The target is the epsilon chain of ATP synthase, the enzyme that makes ATP using an ion gradient across a membrane.

Target sequence: MADDSAKHLEVALVAAERTVWQGQAKIVIARTTDGDVGILPGHAPLLGLLQGGTVQVRTVDDEYFVAAAPDGFISVANDRVSILAENAEMGHDIDLEEAKRALEQAQATGTDSEDEQEQVRVAEARVRAAEKAS

Starting binder, an 81-residue minibinder: LEELEREIDELKQRMYELVGEFRATRRAKQAVIDEMGGTALADIIVGEYDRIMAGILDEYKRVMADYRAKRIRLKALRAAQ

Folding the sequences together gives this model.
Amino acid sequence: MADDSAKHLEVALVAAERTVWQGQAKIVIARTTDGDVGILPGHAPLLGLLQGGTVQVRTVDDEYFVAAAPDGFISVANDRVSILAENAEMGHDIDLEEAKRALEQAQATGTDSEDEQEQVRVAEARVRAAEKAS
Amino acid sequence: LEELEREIDELKQRMYELVGEFRATRRAKQAVIDEMGGTALADIIVGEYDRIMAGILDEYKRVMADYRAKRIRLKALRAAQ
Repeated sequence: MADDSAKHLEVALVAAERTVWQGQAKIVIARTTDGDVGILPGHAPLLGLLQGGTVQVRTVDDEYFVAAAPDGFISVANDRVSILAENAEMGHDIDLEEAKRALEQAQATGTDSEDEQEQVRVAEARVRAAEKAS
Repeated sequence: LEELEREIDELKQRMYELVGEFRATRRAKQAVIDEMGGTALADIIVGEYDRIMAGILDEYKRVMADYRAKRIRLKALRAAQ
């Protein structure tokens, strides 16, 4: 039975191609370019840019998951949390060993262009998310 | 094919620009909070920055959708060769 006096967040994690995850959460933990935030029901409005490219969520069922959201935006208002990142991905869907190899390849390519720098950030976020999901 | 590649590059650069504009606007907002926080004037200025940031995010969503669609089209055209 859902208790309407028990507060929760409505969370959506959206990639360019699809909604990666949608559901109800007790807390969302993220690092933004302005610092770490723990978002609970009743949190003030917030628009931020994710740093480090991961988001951690505790669901209303007390399950934890982590997602990769490199270069992602986080939007909080009215107990709704929206995370938008072109390359968003659930951590448990990431093969850690493949992600580590991809990071090595991205680092070997170099970081002279914005695209190359993004490739490294994406690979780093995927490794972090996969490690935290294990 | 060359024009599609140019369009894709322009959209990606626009996405980078929008992230930079968002970051800069966030910094400007934070500076107002740090210097003037707790005043009615600061609340008004912060509200303006929040509206600007929301607009940047809305444009980013539109640009990303167009970028993705063109990337899919390019991949299909290259595979047909």

The site on the target combines nonpolar strand residues (V14, L47, L49, F73, L84), acidic loop residues (E17, D34, D71, E86) and a helical stretch carrying E114, D115, E118 and R121. The binder faces it with helices 1 and 2. All structures and binding outcomes here come from computation, not from experiment. Each trial mutates the best design so far, called the template, and is compared with it.

Trial 1 combines binder mutations V19->R and M64->F. V19, on helix 1, rests against target L49 and F73, while M64, on helix 2, meets target A16 and L84. Predicted affinity increases, and both mutations enter the template. R19 keeps the valine's partners and forms salt bridges with target D71 and E118, despite the like charge of R121 nearby. F64 lies across target L84, A85 and E86. Charge pairing or broader packing could explain the gain, and the trial cannot separate them.

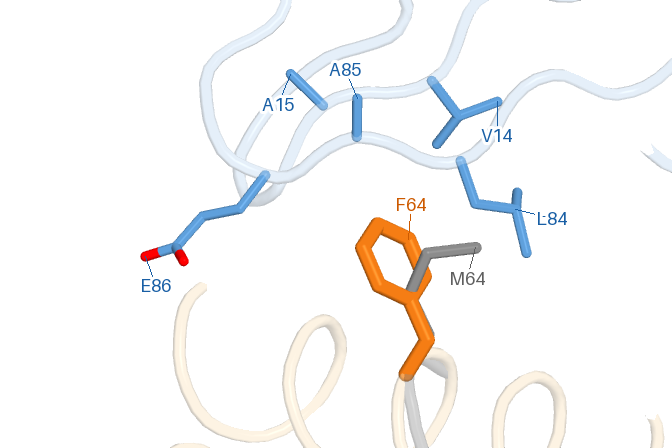
M64->F beside target L84, A85 and E86, with the old binder overlaid on the new pose, the old side chain in gray, the new one in orange and target residues in blue. These views use one predicted model apiece and draw its polar contacts as dashes; the discussion ignores those that don't recur across predictions.

Trial 2 tests F22->L on helix 1, where the phenylalanine contacts target L49 and F73. The modelled interaction gets weaker. L22 reaches only L49, and binder R19 loses its own contact with that residue. Leucine is probably too small to span this nonpolar patch.

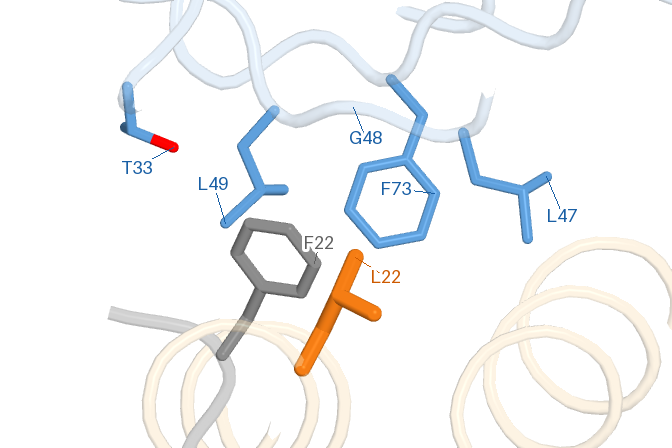
F22->L with target L47, L49 and F73.

Trial 3 pairs D58->N with F64->S on helix 2. D58 only grazes target L47, whereas F64 covers L84, A85 and E86. The predicted effect is strongly negative, and no reliable pose emerges. Trading a large ring for a small polar group is the likelier cause, although neither mutation is tested alone.

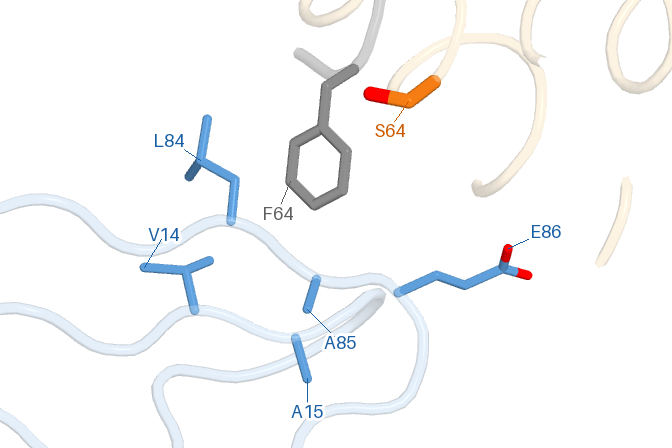
F64->S with target L84, A85 and E86.

In trial 4, M53->L alters a helix 2 residue that has no consistent contact with the target. Predicted affinity is essentially unchanged, so the template keeps methionine. L53 just brushes target L47, apparently too lightly to matter.

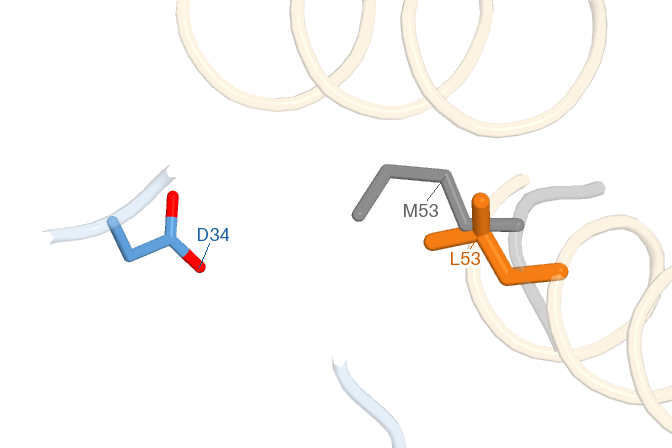
M53->L with target D34.

Trial 5 makes Y60->F, removing the hydroxyl from a helix 2 ring that sits against target F73. The predicted effect is neutral. F60 keeps the same contact, which suggests that the hydroxyl contributes little.

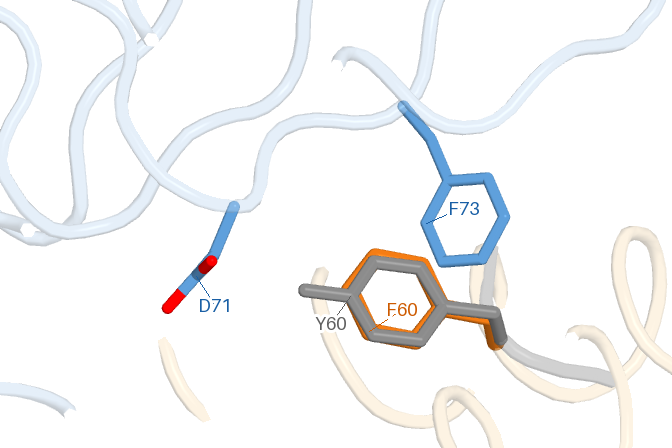
Y60->F with target D71 and F73.

Trial 6 applies Y67->F further along helix 2, where the tyrosine both leans on target E86 and hydrogen-bonds to it. The variant performs on a par with the template in silico. F67 cannot make the hydrogen bond but still lies against E86, so the ring seems sufficient.

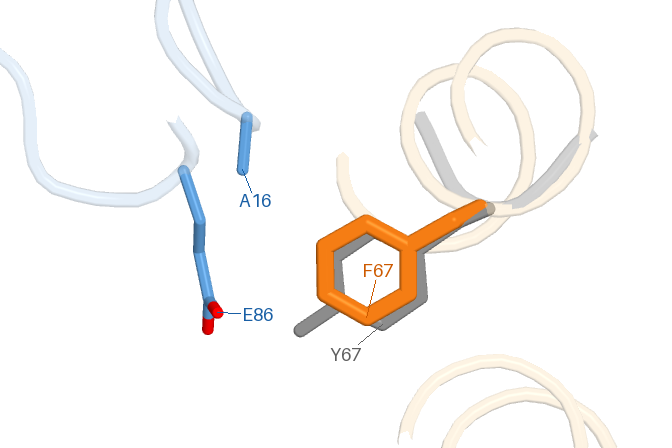
Y67->F with target A16 and E86.

Trial 7 uses Y60->L to replace the ring contacting target F73 with a branched aliphatic group. Predicted affinity decreases. L60 touches target L47, F73 and L84, but the binder shifts, and its Y16 loses contact with target E114 and hydrogen bonds to D115 and E118. Since phenylalanine is tolerated, a flat ring at position 60 may help set the binder's orientation.

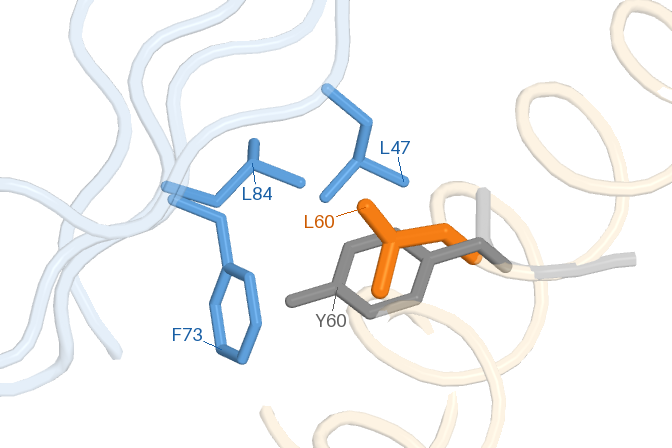
Y60->L with target L47, F73 and L84, the old binder overlaid on the new pose.

Trial 8 introduces K61->N and F64->I on helix 2. K61 skims target S75 and L84, and F64 lies over L84, A85 and E86. The variant underperforms badly in silico, and its placement on the target is uncertain. Isoleucine is nonpolar but may not cover the surface that the ring does; K61->N could also contribute.

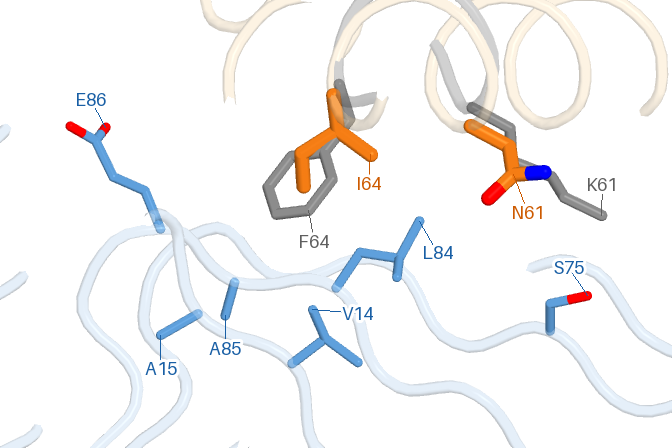
F64->I and K61->N overlaid on the template's pose, with target S75, L84, A85 and E86.

Trial 9 tests L57->Y at a helix 2 position in contact with target L47 and F73. The modelled interaction gets much stronger, and this variant becomes the template. Y57 retains both partners and extends to target S75 and L84, while binder F22 gains contacts with L47 and G48. The larger ring probably fills space that leucine leaves open over the strands, tightening the nonpolar center of the interface.

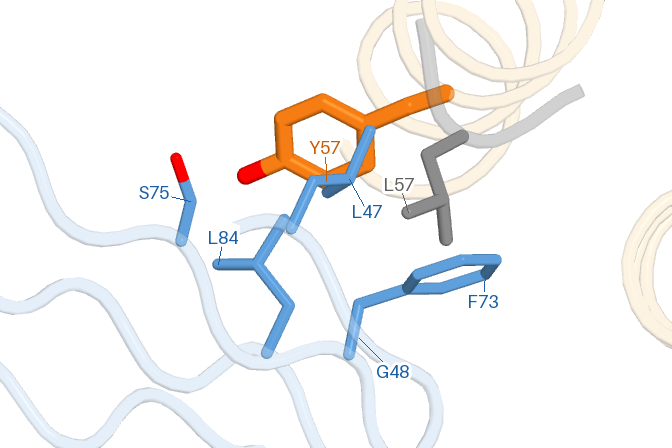
L57->Y with target L47, F73, S75 and L84.

Trial 10 combines M53->L and Y67->N. In the new template, M53 grazes target L47, while Y67 contacts A16 and E86 and hydrogen-bonds to the latter. The predicted effect is negative. N67 hardly reaches either partner, and binder K12 loses its salt bridge to E86. Because M53->L is neutral on the earlier template, the missing ring is the more plausible cause.

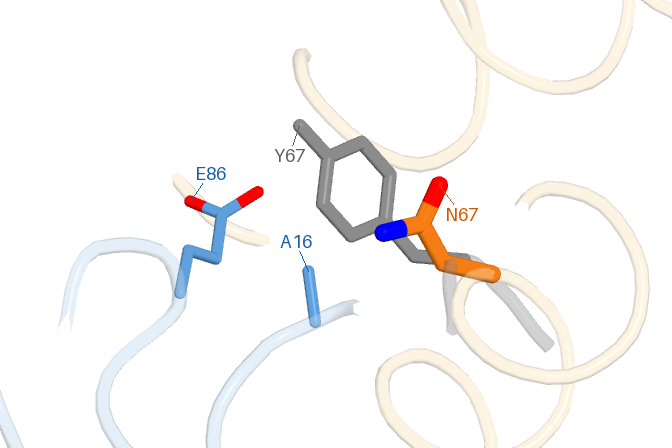
Y67->N with target A16 and E86.

Trial 11 makes R19->Q. The arginine now contacts target L49 and D71 and pairs with E118, close to the positive R121. Predicted affinity stays about level, and arginine is retained. Q19 touches only L49. Losing the salt bridge may be offset by relief of the repulsion from R121; either way, the charge appears dispensable in this template.

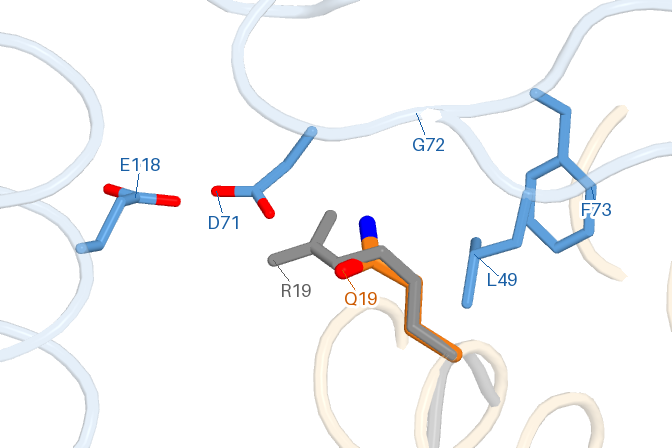
R19->Q with target L49, D71 and E118.

Trial 12 joins R26->I to Y67->V. R26, on helix 1, hydrogen-bonds to target T33 and forms a salt bridge with D34, while Y67 engages A16 and E86. The modelled interaction gets weaker. I26 and V67 make only glancing contacts, and binder Y16 loses its hydrogen bonds to target D115 and E118. Both mutations remove polar interactions and shorten a side chain, so either could be responsible.

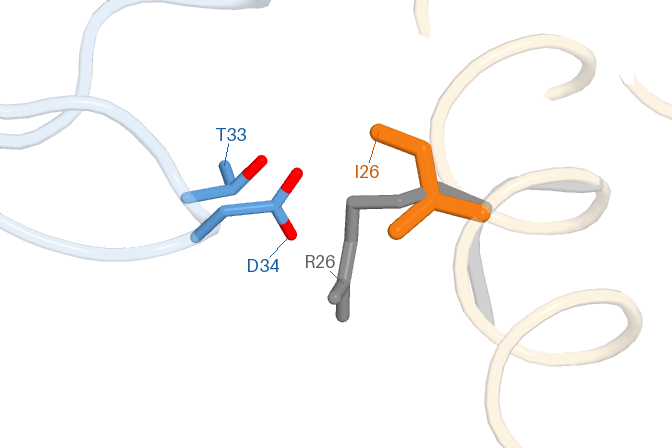
R26->I with target T33 and D34.

In trial 13, E7->Q removes a negative charge from a binder residue with no stable target contact. The modelled interaction holds steady. Q7 also stays clear of the target, which presumably explains why the acidic site is indifferent to the change.

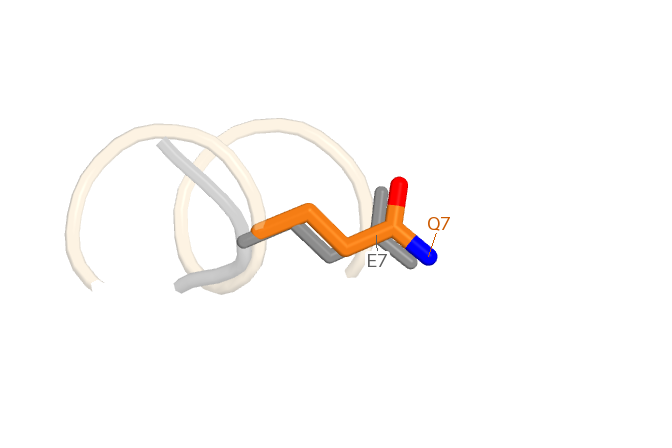
E7->Q, with no target residue near enough to be drawn.

Trial 14 combines Y67->N with R68->F. Y67 contacts target A16 and E86; R68 lies along V14, A16 and R18 and hydrogen-bonds to T19 and the A15 backbone. The variant roughly matches the template in silico and is not adopted. N67 keeps only a faint contact with A16, while F68 gives up the hydrogen bonds but covers V14, A16, E17 and R18. Given trial 10, the new ring may compensate for the one lost next door, though R68->F is not tested alone.

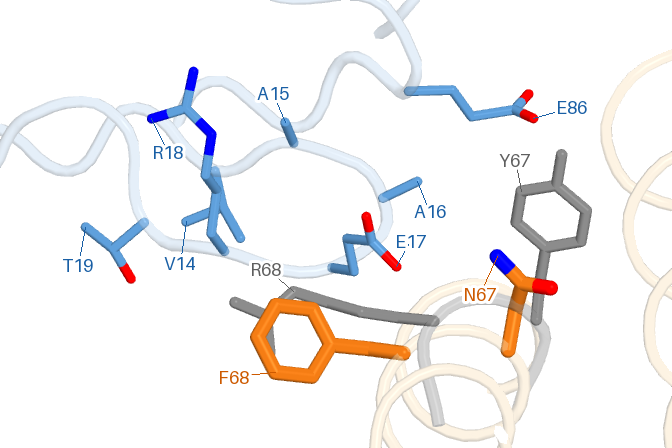
R68->F and Y67->N with target V14, A16, E17, R18 and E86.

Trial 15 tests Q13->S on helix 1, where the glutamine lightly touches target D115. There is no appreciable predicted effect. S13 makes no lasting contact, and binder Y16 no longer packs against D115, so these contacts appear to be minor.

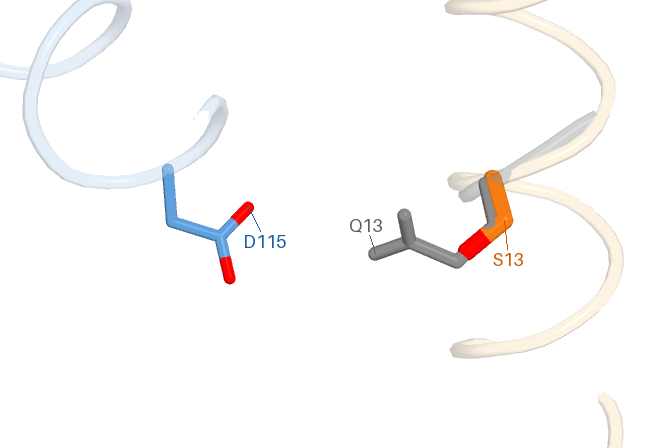
Q13->S with target D115.

Trial 16 pairs F64->K with R71->I on helix 2. F64 now spans target V14, A15, L84, A85 and E86, and R71 forms salt bridges with E17 and E86. Predicted affinity decreases sharply, with no dependable pose to inspect. Placing a charge on a largely nonpolar patch and removing a partner for two glutamates are both plausible causes.

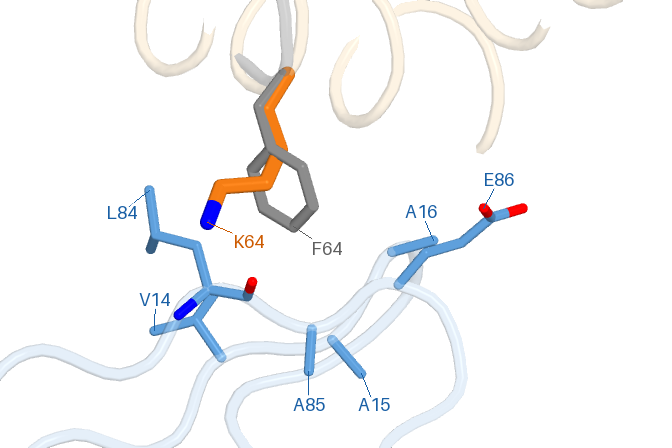
F64->K overlaid on the template's pose, with target V14, A15, L84, A85 and E86.

Trial 17 applies Y67->V alone, replacing the ring that meets target A16 and E86. The variant underperforms in silico. V67 scarcely touches A16 and misses E86, and binder Y16 again loses its hydrogen bonds to D115 and E118. Valine is probably too short to brace this edge of the interface. It could account for the loss in trial 12, leaving the importance of R26 unresolved.

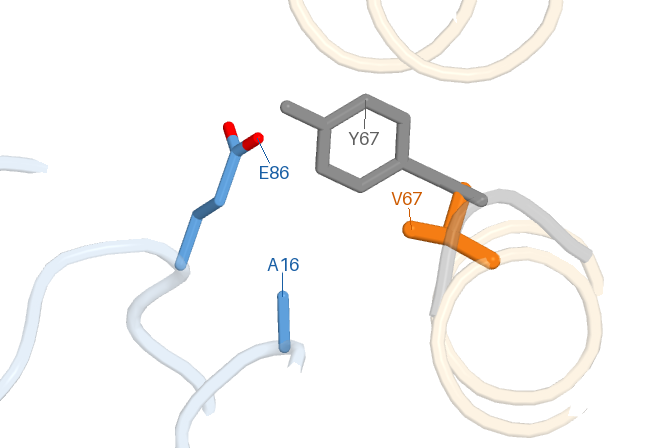
Y67->V with target A16 and E86.

Trial 18 makes Y60->R at the position facing target F73. The modelled interaction gets far weaker. R60 still contacts F73, and binder R19 switches its salt bridge from target E118 to D71. These small changes do not explain so large a loss, although a flexible, charged side chain may be costly to bury where an aromatic ring fits.

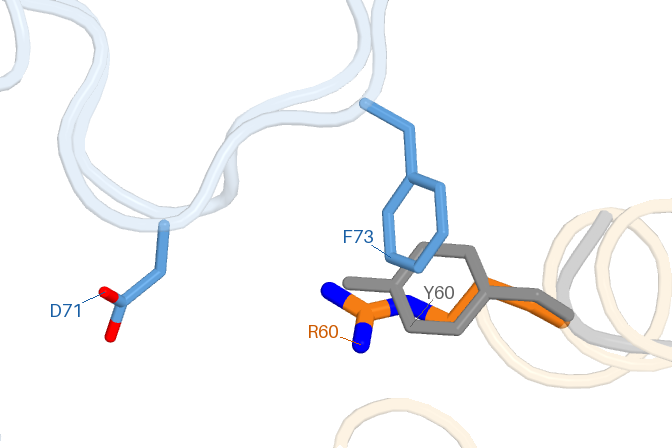
Y60->R with target D71 and F73.

Trial 19 combines F64->Y and R68->W. F64 covers target V14, A15 and L84 through E86, while R68 contacts V14, A16 and R18 and hydrogen-bonds to A15 and T19. The predicted effect is large and negative. Y64 hydrogen-bonds to the backbone of V14, A15 and A16 but packs only against L84 and E86. W68 covers the same residues as F68 in trial 14, and binder Y67 loses contact with A16. A buried hydroxyl or crowding by the two larger groups may be responsible, but their effects cannot be separated.

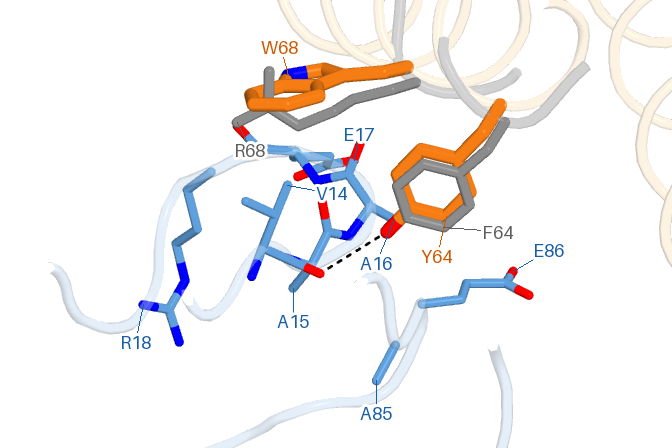
F64->Y and R68->W with target V14, A15, A16, E17, R18 and E86.

The best design overall is the template from trial 9, carrying V19->R, L57->Y and M64->F. Its predicted affinity is far higher than that of the starting binder, and its interface is modelled with confidence.

Final binder sequence: LEELEREIDELKQRMYELRGEFRATRRAKQAVIDEMGGTALADIIVGEYDRIMAGIYDEYKRVFADYRAKRIRLKALRAAQ

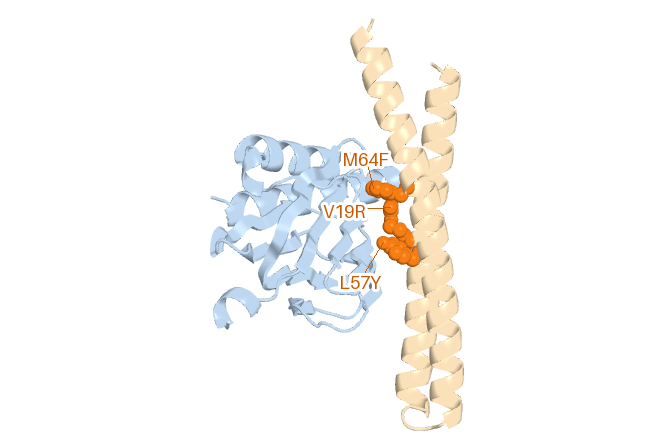
The final complex, with the target in pale blue, the binder in pale orange and side chains that differ from the start as orange spheres.

For this target, the predictions favor a cluster of aromatic binder residues over the nonpolar strands. F22 spans target L47, L49 and F73, and Y57, the clearest single gain, reaches from L47 to L84. Position 60 takes tyrosine or phenylalanine against F73, as does position 67 beside E86. Phenylalanine is preferred at 64, over V14, A15 and L84 through E86, with the caveat that every change there is accompanied by a second mutation.

Around this core, binder K12, R26, R71 and K75 pair with target acids, and Y16 hydrogen-bonds to D115 and E118, although none of these is tested in isolation. Position 19 accepts arginine or glutamine, and the mutations tried at 7, 13 and 53 matter little on their own. The predictions argue against leucine at 22, 57 or 60, arginine at 60, and a short side chain at 67, which is tolerated only alongside F68. They also discourage replacing F64, even with tyrosine, at least in the combinations tried.